# Fitting a nanobody to an InsJ-like helix-turn-helix domain

The target is an insertion element IS150 protein InsJ-like helix-turn-helix domain-containing protein from Bacteroidota, possibly just one domain of it. The binding site spans its N-terminal strand, the following loop and neighboring helices. Nothing here is measured: all structures and outcomes are computer predictions.

Target sequence: MCLIINNMTFSLTDTERINIISLHRTCKEKKSADKLKAILLLDKGFSCSEVAEMLLLDDDTIRTYRNQYLNYGSENLITNNNKGTSPKLTI

Starting nanobody: QVQLVESGGGPVEAGGSLRLSCAASGRTSSIKSMAWFRQAPGKEREFLSVLFRARSTDSIADSVKGRFTMSRDPAKITVYLQMNGLKPEDTAVYYCAAGEVIDFDDNQITLYSDDWGQGTQVTVSS

This is the structural model for those sequences.
Amino acid sequence: MCLIINNMTFSLTDTERINIISLHRTCKEKKSADKLKAILLLDKGFSCSEVAEMLLLDDDTIRTYRNQYLNYGSENLITNNNKGTSPKLTI
Amino acid sequence: QVQLVESGGGPVEAGGSLRLSCAASGRTSSIKSMAWFRQAPGKEREFLSVLFRARSTDSIADSVKGRFTMSRDPAKITVYLQMNGLKPEDTAVYYCAAGEVIDFDDNQITLYSDDWGQGTQVTVSS
């Protein structure tokens, strides 16, 4: 079942913001740092397309990072999610 | 996979307060977001509040803002709905749901949910 919730703006609480800034300062992996930057830029009110342009990523990647944050929290962002999966079939 | 049980409903006088509880069991580690909805007789289900896994503070519907507050017990997968200043129009069955954010565009969230409680009746007398 899909439930629609209106009038929602993405924003961080002060506690969330402090935590994400702290994680970013100690983060050594580029992909994890990009995820943390994306969340902080979205919190500043930039659109997913604006953040994607700033970070040299695509819109869908930024939307994925936001959804991952909301669903799993900051812990999931800093774990190495490199699956290293081999290429699949191509046409 | 996740069982949700609402409690704390009942009759209450106008201006009164109730605290609803939603206890989760089963595969609770898979829970991402928890939400409260209500349904009055002959009406569609109405969104009230949501708590995302990443957050300790609720997002609340404008219709109940300032009167209702959602919270979570961090030691348990239990969420609460504190309802103050109750009015006869708050009479409804109140439902708890567990779900996942699958879309968030144009200030609108789409939450996918297969896990719902049975509901608890709240009846506010004038």

Numbering runs sequentially along each chain, rather than by an antibody scheme. Every substitution is in the nanobody, and each mutant is built on and compared with the baseline, the best design so far.

## CDR3 and the target's N-terminal strand

Problem: What does Ile102 to Val do in CDR3?

Solution: Predicted affinity is essentially unchanged, so the baseline stays. Isoleucine only grazes target Cys2 and Asn67, and valine still grazes Asn67. The deleted carbon apparently contributes little.

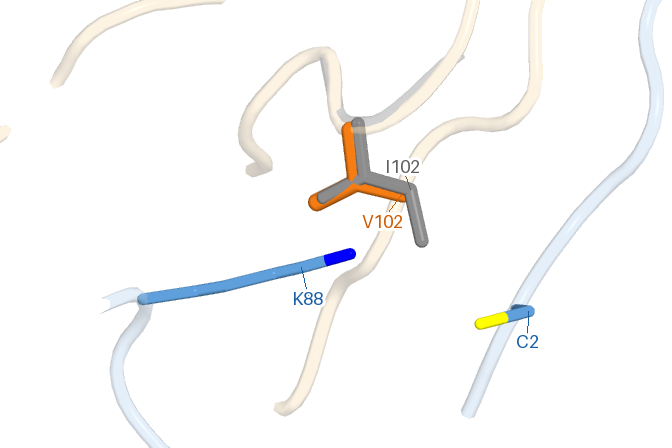
Ile102 to Val with target Cys2 and Lys88; close-ups show old side chains in gray, new ones in orange and target residues in blue. Dashes in these pictures mark polar contacts in a single prediction; the text goes by what most predictions agree on, which may be fewer bonds.

Problem: How does Ser113 to Asn fare in CDR3?

Solution: It ranks worse. Both residues make a backbone hydrogen bond with target Met1, but the binder's Arg53 loses its backbone bond to target Leu70, and some packing on the strand disappears. The larger side chain may disturb how the nanobody sits.

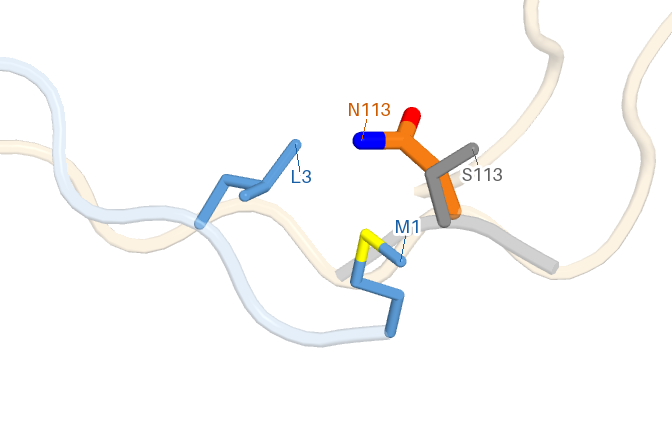
Ser113 to Asn, with target Met1 and Leu3.

Problem: What happens with Thr57 to Ser in CDR2, plus Ile102 to Val and Ile109 to Leu in CDR3?

Solution: The modelled interaction gets stronger, making this the baseline. Position 57 still brushes target Thr13. Leu109 keeps isoleucine's backbone pairing with target Ile5 and its packing on Ile5 and Met8. Val102's backbone now bonds to target Asn67, and the binder's Asp103 gains a salt bridge to target Arg66. Val102 was neutral alone, so the benefit probably involves the other substitutions.

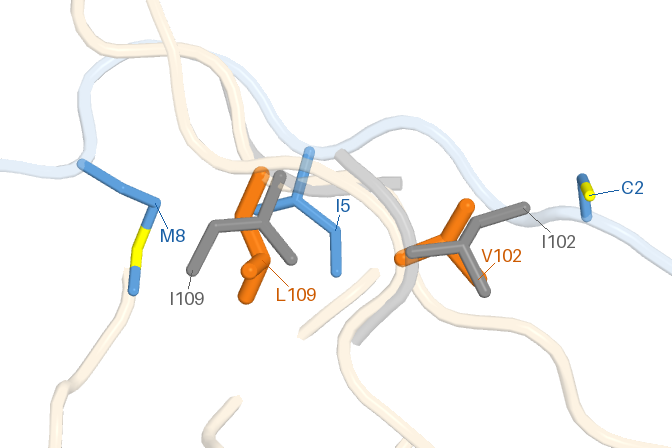
Ile109 to Leu and Ile102 to Val, with target Cys2, Ile5 and Met8.

Problem: What about Ser33 to Ala in CDR1 with Tyr112 to Ser in CDR3?

Solution: This mutant ranks better and becomes the baseline. Position 33 loses a faint contact with target Asn71. Tyr112 packed on target Met1 and Cys2, whereas serine hardly reaches Met1. Meanwhile, the binder's Phe37, Ala54 and Arg55 gain packing on target Ile5, Tyr72 and Tyr69, respectively. Trimming may let the surfaces settle together, though neither substitution is tested alone.

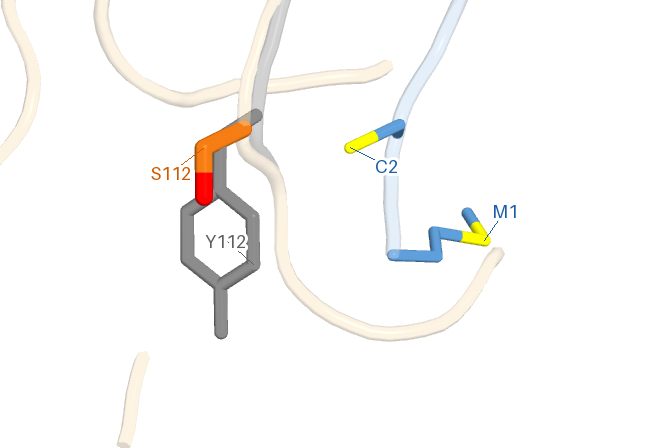
Tyr112 to Ser, with target Met1 and Cys2.

Problem: How do Leu109 to Val and Thr110 to Trp affect CDR3?

Solution: Predicted affinity is lower. Val109 retains leucine's contacts, and Trp110 extends threonine's packing on target Cys2 to Ile4. However, the binder's Asp103 and Asp105 lose their salt bridges to target Arg66, which may outweigh the added hydrophobic contact.

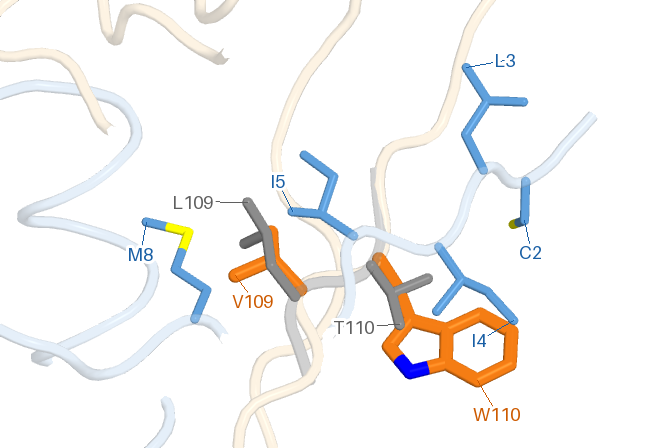
Leu109 to Val and Thr110 to Trp, with target Cys2 through Ile5 and Met8.

Problem: What is the effect of Asp114 to Val in CDR3?

Solution: The predicted effect is negative. Aspartate only skims target Met1, while valine packs on Leu3. Yet the binder's Ser113 loses its packing on that leucine, and Trp116 leaves target Met1. Valine seems to displace useful contacts in making its own.

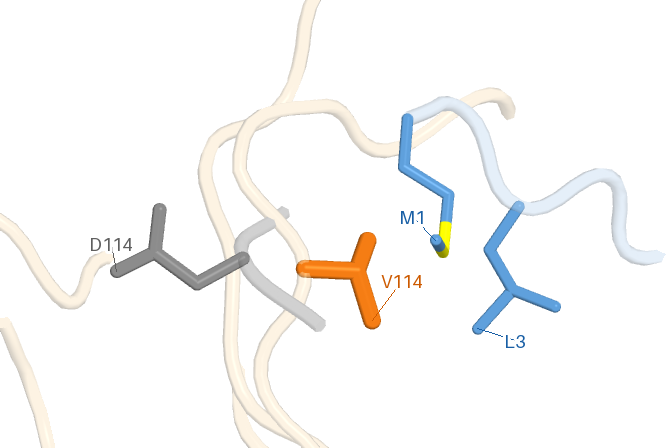
Asp114 to Val, with target Met1 and Leu3.

## Around the target's loop and helices

Problem: What does Ser56 to Pro do in CDR2?

Solution: The ranking hardly moves, and serine stays. A glancing contact with target Thr13 gives way to proline packing on Glu16. The loop appears to tolerate the rigid ring without profiting from it.

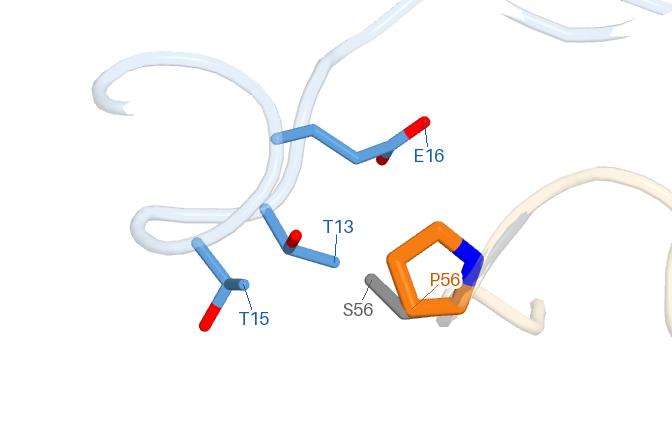
Ser56 to Pro, with target Thr13, Thr15 and Glu16.

Problem: How does Gln108 to Arg fare in CDR3?

Solution: Predicted binding is about the same, so glutamine remains. Arginine preserves the packing on target Ile4 but drops the hydrogen bond to Asn6. That bond looks dispensable, provided a long side chain still covers the isoleucine.

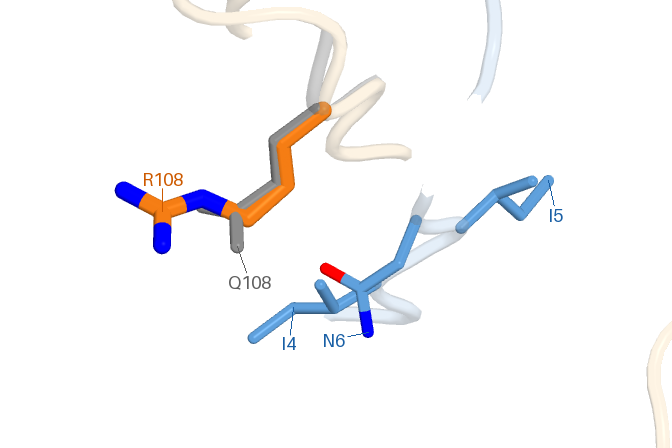
Gln108 to Arg, with target Ile4, Ile5 and Asn6.

Problem: What follows from Glu100 to Arg and Phe104 to Asp in CDR3?

Solution: The mutant is predicted to bind more weakly. Position 100 stays peripheral, near target Asn71. Phe104 packed on target Met8, Thr9, Phe10, Arg66 and Leu70, with a backbone hydrogen bond to Arg66; aspartate merely grazes Ile4. Losing the ring is the likelier cause, although the charge reversal at 100 could contribute.

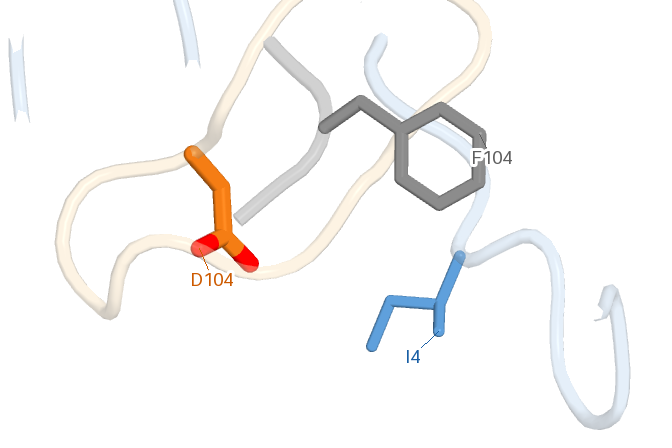
Phe104 to Asp with target Ile4, the old binder overlaid on the new pose.

Problem: And Phe104 to Leu alone?

Solution: Predicted affinity is far lower. Leucine abandons all of phenylalanine's contacts and packs on target Cys2 instead. Hydrophobicity alone seems insufficient: the patch between the target's loop and helix appears to need a broad, flat ring.

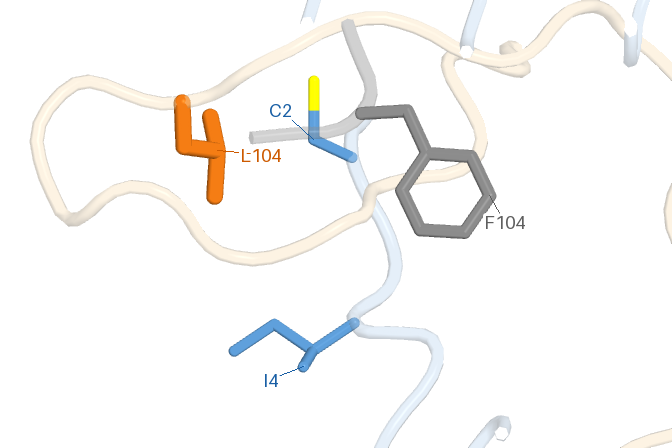
Phe104 to Leu with target Cys2 and Ile4, the old binder overlaid on the new pose.

Problem: What if Phe104 to Leu comes with Ser59 to Asp in CDR2 and Ser113 to Val in CDR3?

Solution: This mutant ranks much worse. The pose shifts, and Leu104 has no stable target contact. Position 59 still packs on target Met8, while Val113 keeps the backbone bond to target Met1 but loses packing on Leu3. Given its effect alone, Leu104 could account for the decline.

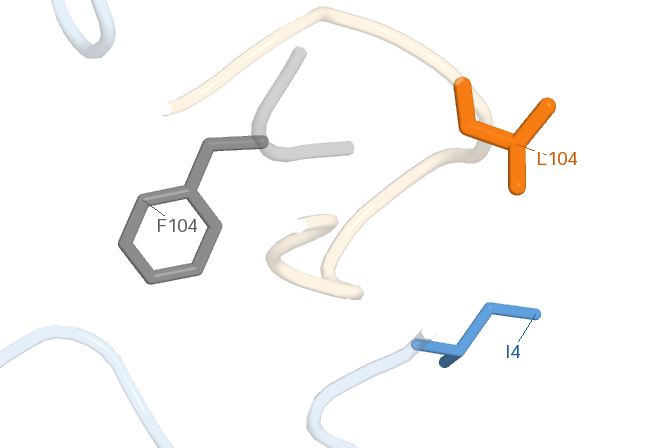
Phe104 to Leu with target Ile4, the old binder overlaid on the new pose.

## Where CDR2 and CDR3 flank the site

Problem: What do Ser59 to Tyr in CDR2, with Val101 to Ile and Leu111 to Thr in CDR3, produce?

Solution: The modelled interaction gets much weaker. Tyr59 adds a hydrogen bond to target Asn7's backbone, Ile101 keeps valine's contacts with target Leu70 and Asn71, and Thr111 adds packing and hydrogen bonding at target Leu3. Elsewhere, the binder's Asp103 loses its bridge to target Arg66, and Trp116 leaves target Met1. These losses may matter, but the contacts do not readily explain so large a drop.

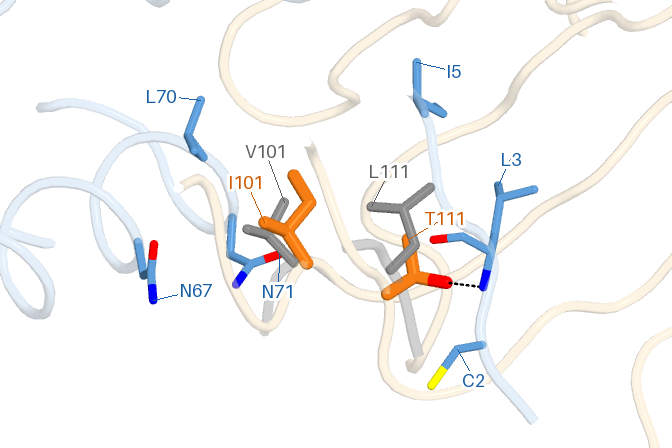
Val101 to Ile and Leu111 to Thr, with target Leu3, Ile5, Leu70 and Asn71.

Problem: How do Phe52 to Leu in CDR2 and Ser113 to Ala in CDR3 fare?

Solution: Together they rank worse. Leu52 still packs on target Leu70, and Ala113 retains serine's contacts with target Met1 and Leu3. The binder's Phe37 and Val101 lose packing on target Ile5 and Asn71, respectively, suggesting a subtly poorer fit that either substitution could cause.

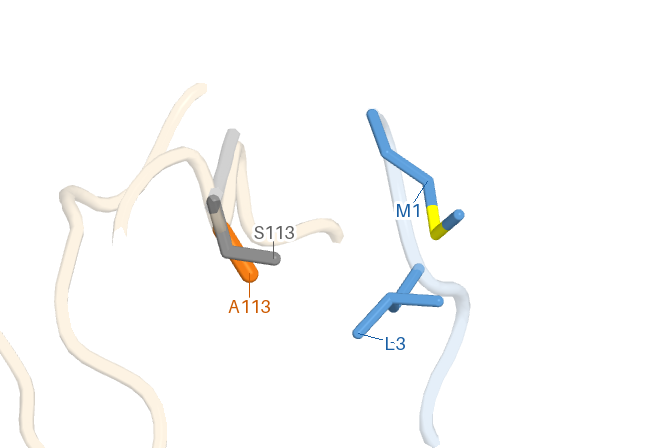
Ser113 to Ala, with target Met1 and Leu3.

Problem: What does Arg53 to Trp do in CDR2?

Solution: The mutant is predicted to bind more tightly and becomes the baseline. Arg53 touched the target in the starting design, but by now has no steady contact, and neither does tryptophan. The contacts leave this gain unexplained; an effect on CDR2's shape is one possibility.

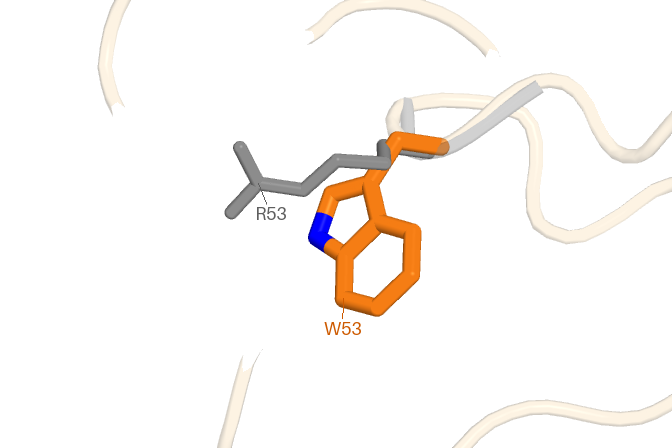
Arg53 to Trp, with no target residue close enough to draw.

Problem: What comes of Ser57 to Gly in CDR2 with Thr110 to Ala in CDR3?

Solution: The predicted effect is strongly negative. Gly57 loses a light touch on target Glu16, and Ala110 still packs on target Cys2. Farther away, the binder's Val101 stops packing on target Leu70 and Asn71. Glycine adds flexibility and alanine favors strands less than threonine does, so either might loosen the binding loops.

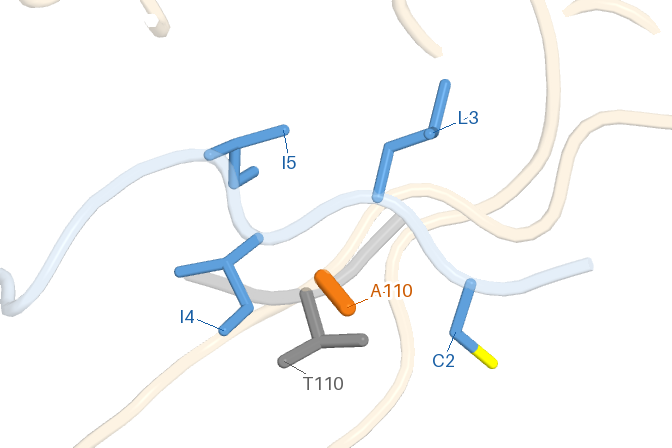
Thr110 to Ala, with target Cys2 through Ile5.

Problem: What about Phe52 to Ile in CDR2?

Solution: Predicted affinity falls. Isoleucine still packs on target Leu70, but, as in the Leu52 mutant, the binder's Phe37 loses packing on target Ile5 and Val101 on target Asn71. The aromatic ring may support the surrounding fit better than a branched chain.

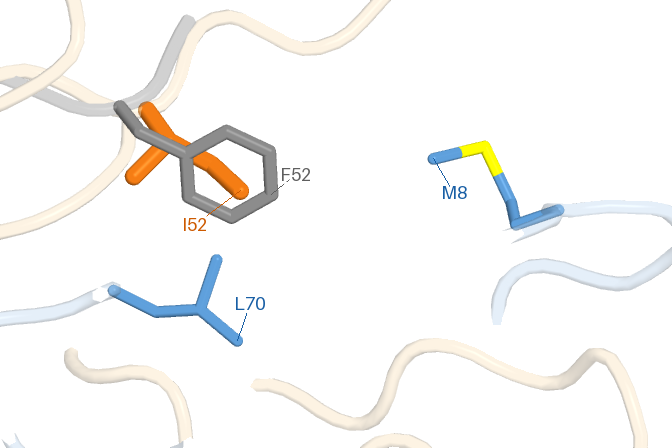
Phe52 to Ile, with target Met8 and Leu70.

Problem: How does CDR3 respond to Asp105 to Glu, Leu111 to Asn and Ser113 to Arg?

Solution: The mutant ranks far worse. Asp105 bridged target Arg63 and Arg66; the longer glutamate keeps only the Arg63 bridge and packs on target Cys48. Asn111 and Arg113 lose the backbone bonds to target Leu3 and Met1, respectively. Frayed strand pairing and reduced charge pairing probably share the cost.

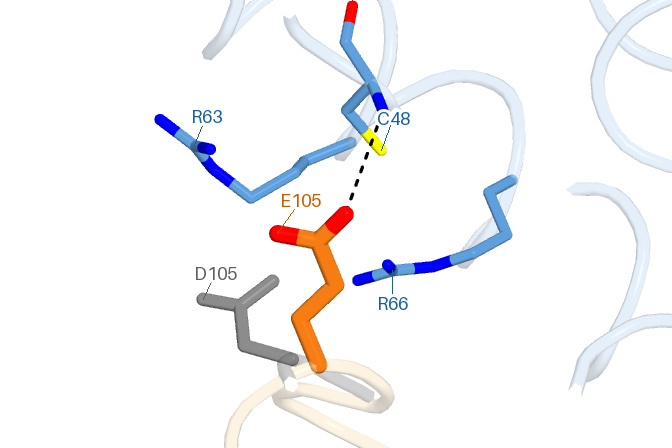
Asp105 to Glu, with target Cys48, Arg63 and Arg66.

Problem: What happens with Phe104 to Tyr, Leu109 to Val and Ser113 to Ala in CDR3?

Solution: The modelled interaction gets weaker. Tyrosine keeps the ring against target Phe10, Arg66 and Leu70, but trades packing on Met8 and Thr9 for hydrogen bonds to the Met8 and Phe10 backbone. Val109 and Ala113 retain their predecessors' contacts, while the binder's Asp103 loses its bridge to target Arg66. Both Val109 and Ala113 appeared in earlier mutants that ranked worse, so tyrosine cannot be singled out.

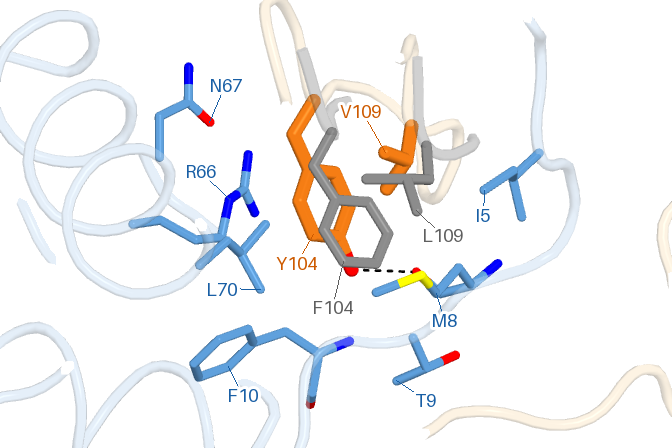
Phe104 to Tyr and Leu109 to Val, with target Ile5, Met8, Phe10, Arg66 and Leu70.

Problem: What does Ser59 to Val do in CDR2?

Solution: Predicted affinity holds about level, and serine stays. Valine turns a marginal contact with target Met8 into packing, which apparently adds little beside a methionine already covered by other binder residues.

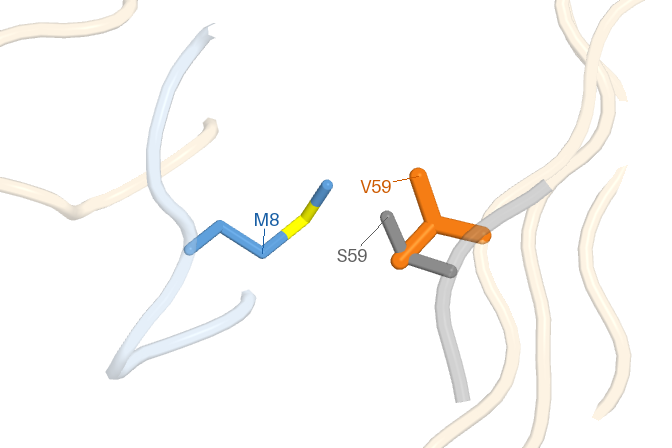
Ser59 to Val, with target Met8.

## What this target wants from a binder

The best design carries Ser33 to Ala, Arg53 to Trp, Thr57 to Ser, Ile102 to Val, Ile109 to Leu and Tyr112 to Ser. It ranks far better than the start, with a confidently predicted interface.

Final nanobody: QVQLVESGGGPVEAGGSLRLSCAASGRTSSIKAMAWFRQAPGKEREFLSVLFWARSSDSIADSVKGRFTMSRDPAKITVYLQMNGLKPEDTAVYYCAAGEVVDFDDNQLTLSSDDWGQGTQVTVSS

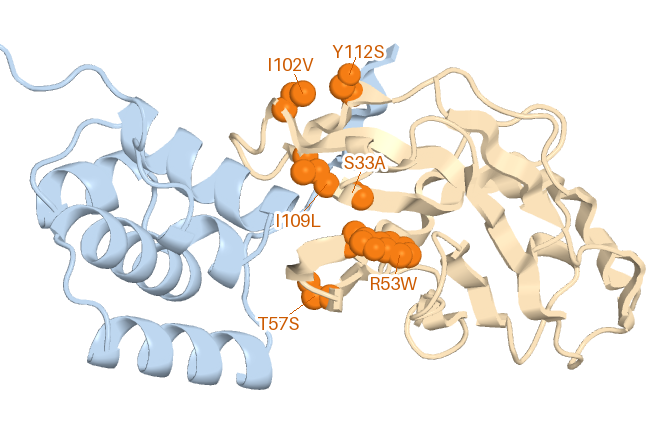
The final complex, with the target pale blue, the binder pale orange and side chains that differ from the start as orange spheres.

The predictions favor a CDR3 that pairs with the target's N-terminal strand and loop through the backbones of Asn107, Leu109, Leu111 and Ser113. Hydrophobic binder side chains at 37, 47, 50, 109 and 116 cover target Met1, Leu3, Ile5 and Met8.

The clearest preference is for the binder's Phe104, wedged between the target's loop and helix. Beside it, the binder's Asp103 and Asp105 complement the target's Arg63 and Arg66 patch. Around target Leu70, the model favors Phe52 and retains Val101, while the binder's Arg55 pairs with target Glu16. Trp53 is favored without a direct contact.

Binder positions 56, 59 and 108 tolerate proline, valine and arginine, respectively. The predictions argue against giving up the aromatic rings at 104 and 52, enlarging Ser113 or putting valine at 114, and against adding local contacts at the expense of strand pairing or the salt bridges to target Arg66.